The target is the phosphatase-like domain-containing beta-lactamase hydrolase-like protein from Rhodobacterales.

Target sequence: MDYTQITDSYAVSGQITPDDIADLKARGFTTIICNRPDEEVADEVRAEPVRRAAEAAGLKFAEIPFSHAAFSFDLVDLQAQAMKADDGKVFAYCATGNRCTILWGLVQAKDGTRDTDDIIATAARQGYDLNRIRPQLESLAGS

Starting minibinder: QTEEEERRREEFEILLLALVVLYEDIRSGIAPPEAIEEFEERFESKGFDVEAFRRYLEELMSQ

Backbone model:
């Protein structure tokens, strides 16, 4: 399956199916994060069927839906907790990977793991433009 | 007062980030273009300056 590696430990993609879980496990991912609201997808690819496949394969699964209608900075804390559930690789999916990459950047800023320019450059190398959220990255980094 | 100003600033930043997501969703075919009008109403209903909204939207569309 196709996905984008943002860092050595964090990858993003558009929508996946339960059948994709075996490949993700074989590639060494230990945690799957769903950032896509169920309202956007057909029943067979809602979070619950994907969660069942992930947990049956021994992977951790977190549902942290993120949309223009349902963003708050609380999602950053939830995403960070899911990303730190173990020391393994994290795979996050939404419609295109963009929301997953935004949340990744916000987590880095809040944790102080990367500075704002590094966050933006890292995402840009992989085709995701986080320049538009520089103010929010800076706000979290200065907190 | 200062805490209230900071809370309002945070709320404004949340809305601007949500607008960035909406714009990308529209470009990707996930959200309809009409969602922009609903978002403007939401922005205004929270008491923020509609001119600030239009300015940020124009910046996003100029790319």
């Amino acid at each position: 399956m196709d996905y984008t590696q943002i860092t050595d430990s964090y990858a993003v993609s558009g929508q996946i199916t339960p059948d994709d879980i075996a490949d993700l496990k074989a590639r060494g991912f230990t945690t799957i994060i769903c950032n896509r609201p169920d309202e956007e997808v057909a029943d067979e690819v809602r979070a619950e069927p994907v969660r069942r496949a992930a947990e049956a394969a021994g992977l951790k699964f977190a549902e942290i839906p993120f949309s223009h209608a349902a963003f708050s900075f609380d999602l950053v804390d939830l995403q960070a907790q899911a990303m730190k559930a173990d020391d393994g690789k994290v795979f996050a999916y939404c419609a295109t990977g963009n929301r997953c990459t935004i949340l990744w950047g916000l987590v880095q800023a809040k944790d102080g793991t990367r500075d704002t320019d590094d966050i933006i450059a890292t995402a840009a190398r992989q085709g995701y433009d986080l320049n538009r959220i520089r103010p929010q990255l800076e706000s979290l980094a200065g907190s | 007062q200062t805490e209230e100003e900071e809370r309002r600033r945070e709320e404004f930043e949340i809305l601007l980030l949500a607008l960035v997501v909406l714009y990308e969703d529209i470009r990707s075919g996930i959200a309809p273009p009409e969602a922009i009008e609903e978002f403007e109403e939401r922005f205004e209903s929270k008491g923020f300056d509609v001119e600030a909204f239009r300015r940020y939207l124009e910046e996003l569309m100029s790319q």

All structures and outcomes described here come from computed predictions, not measurements.

## Mutant 1

R9E, L17I, A18R and F53A together are predicted to boost binding. On binder helix 1, Ile17 keeps the target's Phe66 and Phe71 and reaches Phe73, but leaves Ile102, Leu106 and Ile133. Where Ala18 met only target His68, Arg18 also lies against Ala69 and Phe71 and hydrogen-bonds to the His68 and Ala69 backbone. This fuller grip on the loop plausibly helps, since binder positions 9 and 53 make no steady contact. The mutant becomes the current lead.

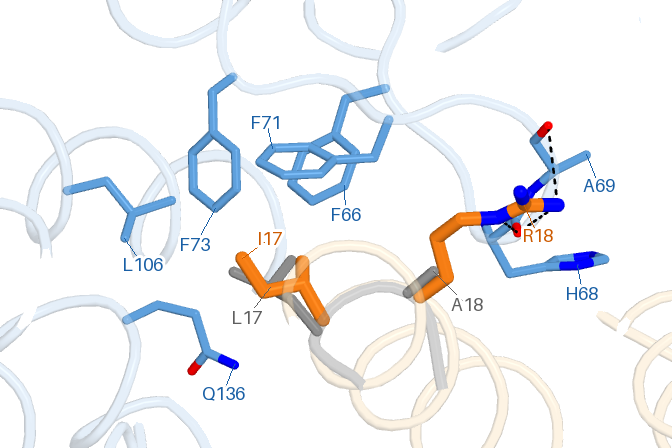
L17I and A18R are shown near target His68, Ala69, Phe71 and Phe73, with old side chains gray, new ones orange and target residues blue. The close-ups each come from a single predicted structure, whose polar contacts are dashed; only those that persist from model to model count as bonds in the text.

## Mutant 2

With S28N and A52I, predicted binding is unchanged. Asn28 on helix 1 sits more fully against target Thr96 than serine did, while position 52 on helix 3 stays off the interface. Contacts elsewhere are both gained and lost, and the current lead stands.

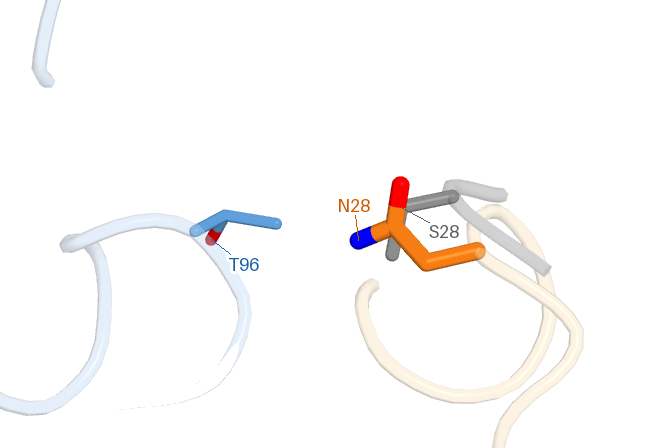
S28N is shown beside target Thr96.

## Mutant 3

The mutant carrying I14Y, V20R, L22N and M61V ranks far lower. It cannot be placed reliably on the target, so explanations rest on the old contacts. Tyrosine may crowd the space Ile14 fills against target Phe71 and Phe73, and Arg20 would bring a positive charge beside target Arg132.

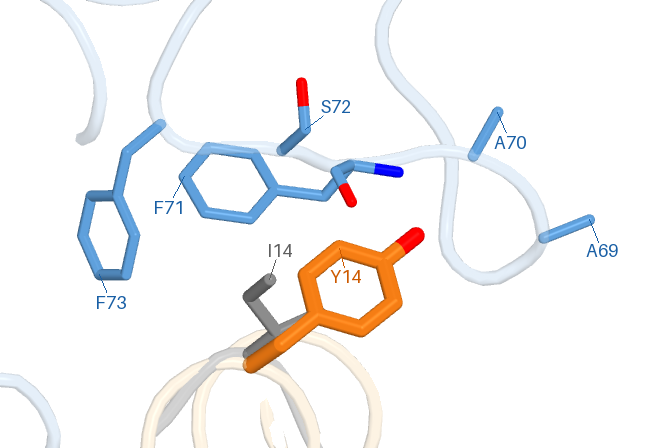
I14Y is laid onto the current lead's pose, near target Phe71, Ser72 and Phe73.

## Mutant 4

L22F with L60E is expected to give a much weaker binder. Phe22 on helix 1 still meets target His68. On helix 3, Glu60 keeps target Pro135 but loses leucine's contact with Arg132 and forms no salt bridge in exchange. Lost nonpolar packing or the bulkier ring could be responsible.

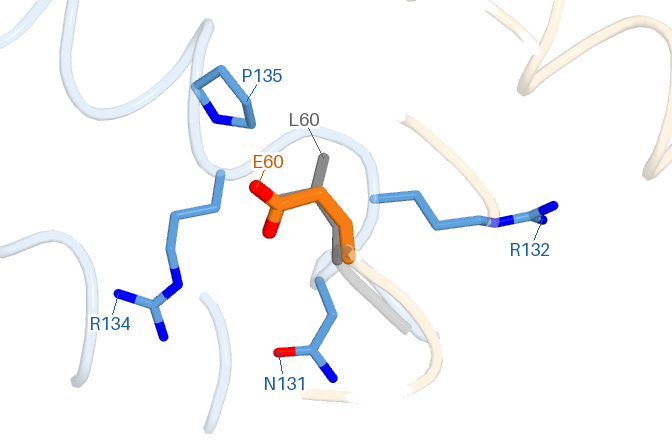
L60E is shown with target Arg132 and Pro135.

## Mutant 5

Predicted binding is reduced by L16A and V20L, both on helix 1. Val20 rests against target Arg132 and Ile133, whereas the longer leucine retains only Arg132, suggesting that a compact side chain fits better. Position 16 only grazes target Gln136 either way, although binder Glu13 loses a hydrogen bond to that residue.

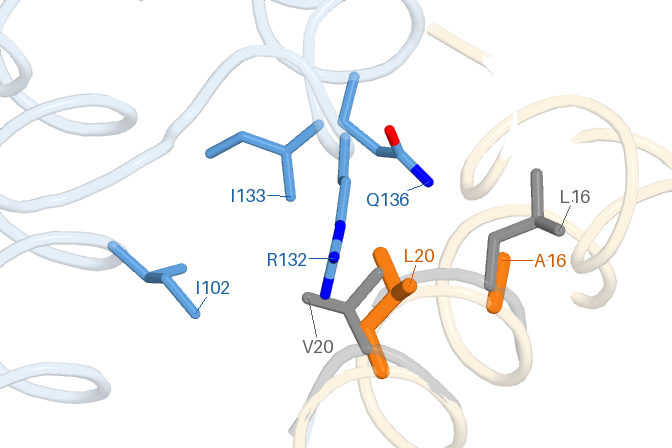
V20L and L16A are shown near target Arg132, Ile133 and Gln136.

## Mutant 6

E13S, I14M, R18H and V20D, all on helix 1, make a design that is inferior by the score. Asp20 gains a salt bridge to target Arg132 but leaves Ile133, Ser13 loses target Phe73, and Met14 loses target Phe71. His18 still engages the target loop, now through the Phe71 backbone. The new charge pair apparently does not repay the lost hydrophobic packing.

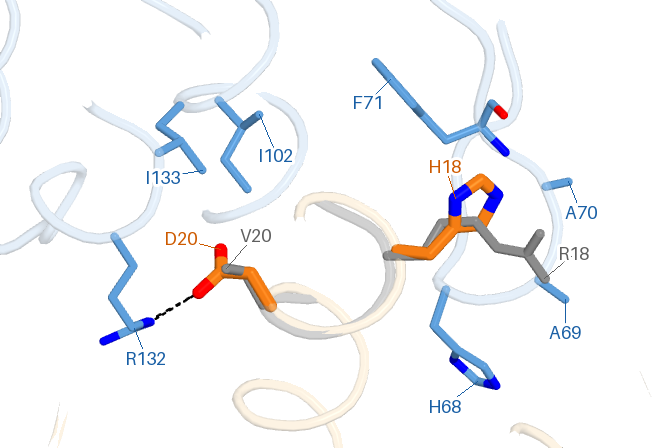
R18H and V20D are shown with target His68, Phe71, Arg132 and Ile133.

## Mutant 7

E13N, D25K, P33D and R54Y are predicted to diminish binding sharply, and the model finds no dependable complex. Asp25 on helix 1 had paired with target Arg99, which lysine could repel. Position 13 had contacted target Phe73 and Gln136, while binder positions 33 and 54 lay off the interface. This mutant alone cannot assign the blame.

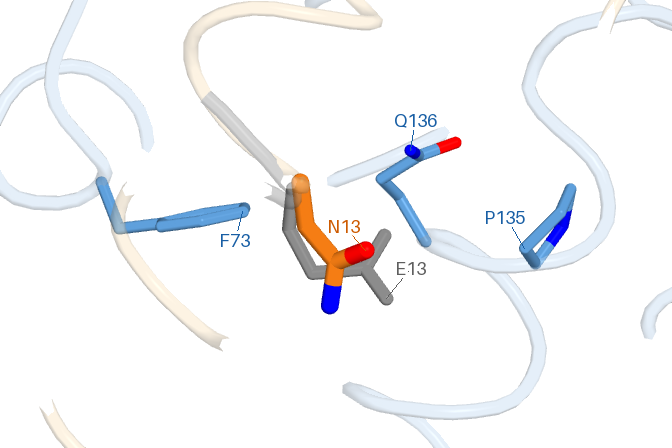
E13N is superimposed on the current lead's pose, beside target Phe73, Pro135 and Gln136.

## Mutant 8

Combining T2S, E13N, S28N and A52I gives a design that ranks higher. Like glutamate, Asn13 contacts target Phe73 and hydrogen-bonds to Gln136, but it trades a backbone bond to Gln136 for a bond to Ser139. An amide can both donate and accept hydrogen bonds, which suits these polar partners.

Because S28N and A52I were neutral together and binder position 2 makes no steady contact, E13N is the likeliest contributor, and probably not the cause of mutant 7's decline. All four edits enter the current lead.

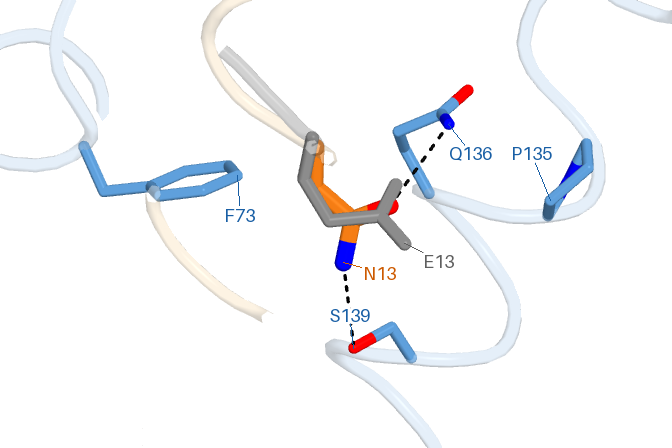
E13N is shown with target Phe73, Gln136 and Ser139.

## Mutant 9

With L16M and D25S on helix 1, the design is expected to be a stronger binder. Asp25 had a salt bridge to target Arg99 and a hydrogen bond to His68, but also lay near the negative Glu40. The neutral Ser25 only brushes His68, so relief of repulsion may outweigh the lost bonds. Met16 remains marginal to target Gln136, though its contribution cannot be excluded. Both edits are carried forward.

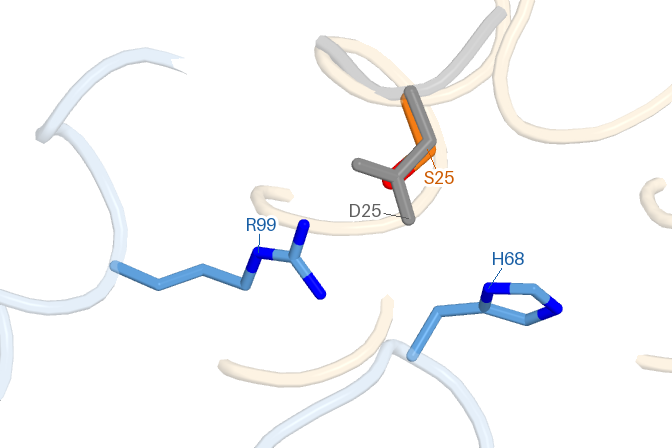
D25S is shown near target His68 and Arg99.

## Mutant 10

After L22Y and I30H, predicted binding is greatly reduced. Ile30, in the loop after binder helix 1, lay against target Glu40 and Ala95, and histidine exchanges this packing for a hydrogen bond to Arg36. Tyr22 keeps target His68, but as in mutant 4, a ring here accompanies a large decline. Either edit may be at fault.

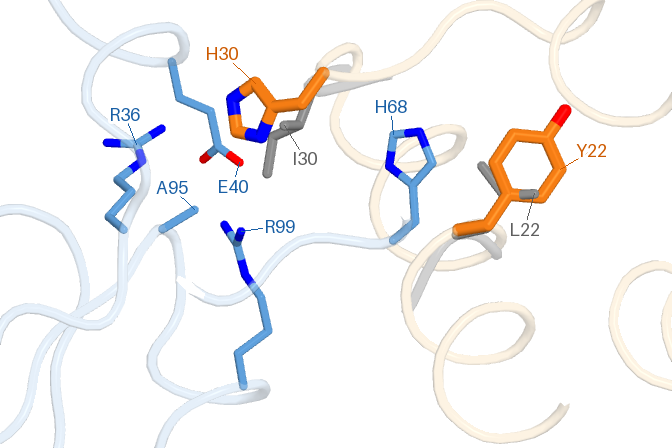
I30H and L22Y are shown with target Arg36, Glu40, His68 and Ala95.

## Mutant 11

The set E11A, E24D, E44R and Y56G ranks lower. Asp24 on helix 1 preserves the salt bridge to target Arg132 and adds a hydrogen bond to Asn98. Gly56 loses tyrosine's bond to the target Arg132 backbone and may loosen helix 3, making it the likelier liability. Binder positions 11 and 44 have no lasting target contact.

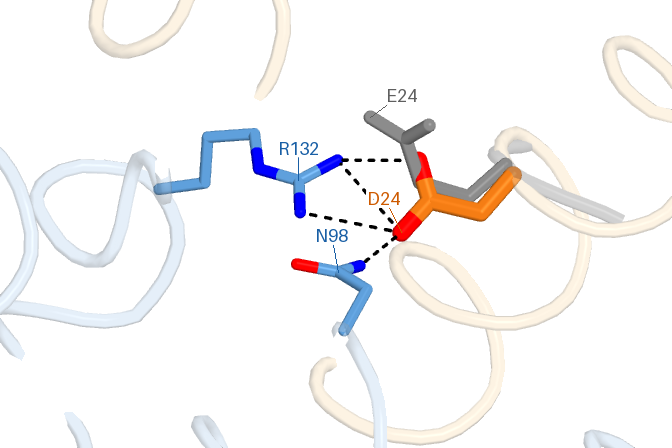
E24D is shown with target Asn98 and Arg132.

## Mutant 12

I14L, L22H, Y56W and Q63T yield a design far inferior by the score. Trp56 lies against target Arg132 and Pro135 but lacks tyrosine's hydrogen bond to the backbone. The other edited residues keep their partners, so the contacts do not explain the size of the drop.

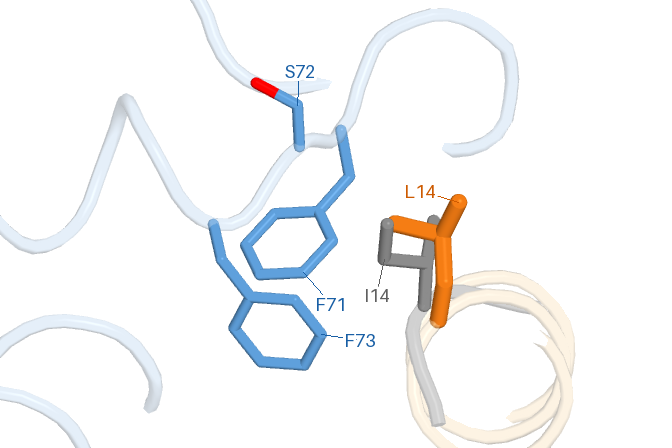
I14L is shown against target Phe71, Ser72 and Phe73.

## Mutant 13

E24D and S45E leave predicted binding essentially unchanged. The shorter Asp24 still pairs with target Arg132, and position 45 on helix 2 stays out of contact. This supports the view that E24D was not the problem in mutant 11. Neither edit is kept.

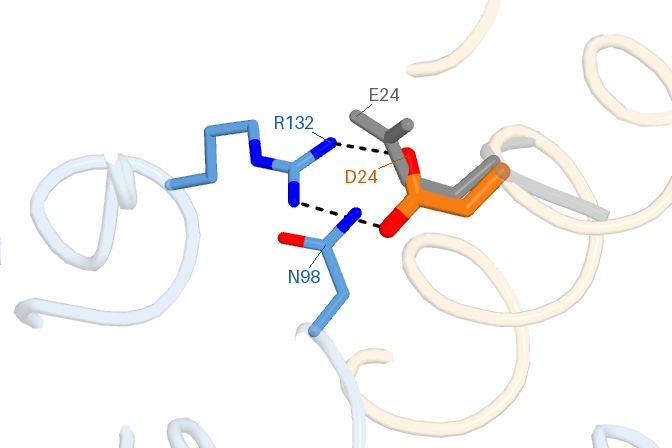
E24D is shown near target Asn98 and Arg132.

## Mutant 14

Paired with F39L, E24D again ranks level with the current lead. This time Asp24 gives up target Arg132 and hydrogen-bonds to Asn98, suggesting that either polar partner will serve. Position 39 on helix 2 makes no steady contact, and the current lead is retained.

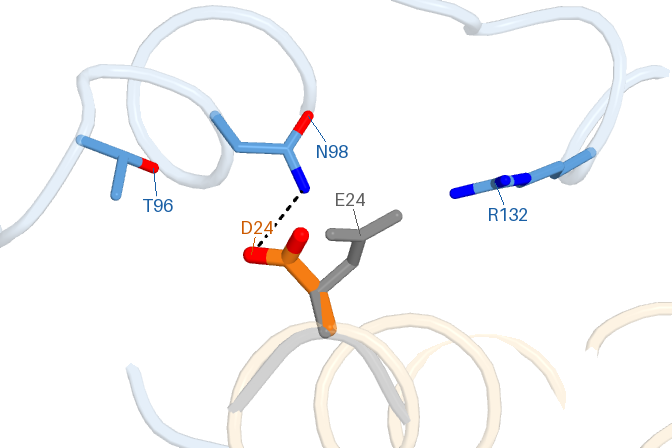
E24D is shown with target Thr96, Asn98 and Arg132.

## Mutant 15

A much weaker binder is expected from E10Q, I17Y, Y56E and L60K. The binder docks differently, and none of the edited residues holds a target contact. Tyrosine may be too large for the site Ile17 occupies among target Phe71, Phe73, Leu106 and Gln136. The helix 3 edits also remove contacts with target Arg132, so the cause may be shared.

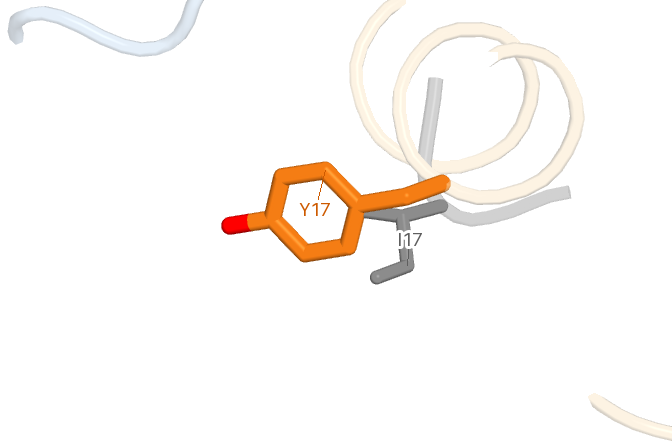
I17Y is shown with the old binder laid onto the new pose, where no target residue is close enough to draw.

## Mutant 16

N13Q, V21A, E24T and L60A are predicted to diminish binding severely, leaving the binder's placement uncertain. Alanine probably underfills the space Val21 occupies against target Phe66, Ser67, His68 and Arg99. The other edits alter the hydrogen-bonding partner of target Gln136 and Ser139, and remove an acid and a leucine beside target Arg132.

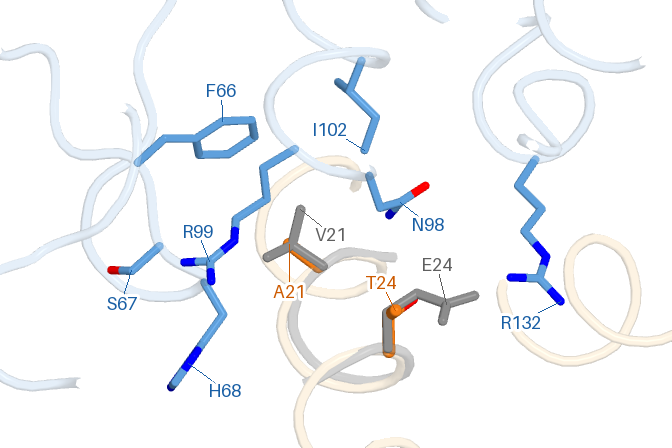
V21A and E24T are laid onto the current lead's pose, near target Phe66, His68, Arg99 and Arg132.

## Mutant 17

With L22V, Y23F, E24K and I30L, the design ranks far lower, and no reliable binding mode emerges. Lys24 would replace the salt bridge to target Arg132 with repulsion. Reshaping binder Leu22 and Ile30 could also disturb packing against target His68 and Ala95, whereas binder Tyr23 had only a glancing contact.

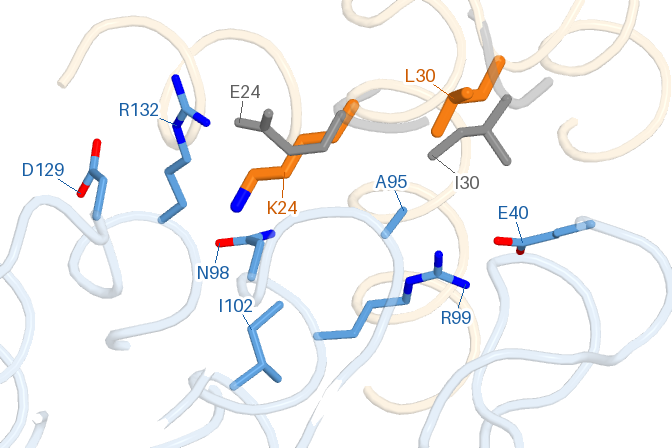
I30L and E24K are superimposed on the current lead's pose, near target Glu40, Ala95 and Arg132.

## The resulting design

Mutant 9 is the best design overall, ranking far higher than the start with a confidently predicted interface. It carries T2S, R9E, E13N, L16M, L17I, A18R, D25S, S28N, A52I and F53A.

Final sequence: QSEEEERREEEFNILMIRLVVLYESIRNGIAPPEAIEEFEERFESKGFDVEIARRYLEELMSQ

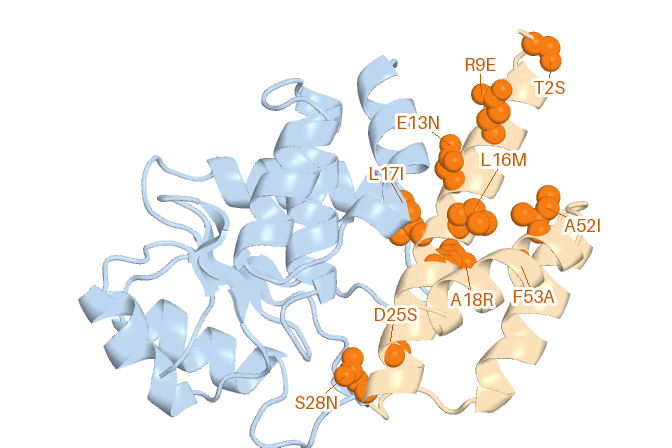
The final complex is shown with the target pale blue, the binder pale orange and side chains that differ from the start as orange spheres.

## What the predictions favor

Binder helix 1 carries most of the interface. The predictions favor aliphatic side chains of closely matched size: Ile14 and Ile17 at target Phe71 and Phe73, Val20 at target Arg132 and Ile133, and Val21 and Leu22 around target His68. Beside them, they favor an amide at 13 for target Gln136 and Ser139, arginine at 18 for the target loop backbone, either acid at 24, and a small neutral residue at 25, between opposite target charges. Beyond that helix, binder Ile30 covers target Ala95, while binder Tyr56 and Leu60 hold target Arg132.

The edits to avoid are aromatic rings at binder positions 14, 17 or 22, larger or charged residues at 20, lysine at 24 or 25, alanine at 21, and replacement of Ile30, Tyr56 or Leu60. Because every mutant combines edits, each of these preferences remains an inference.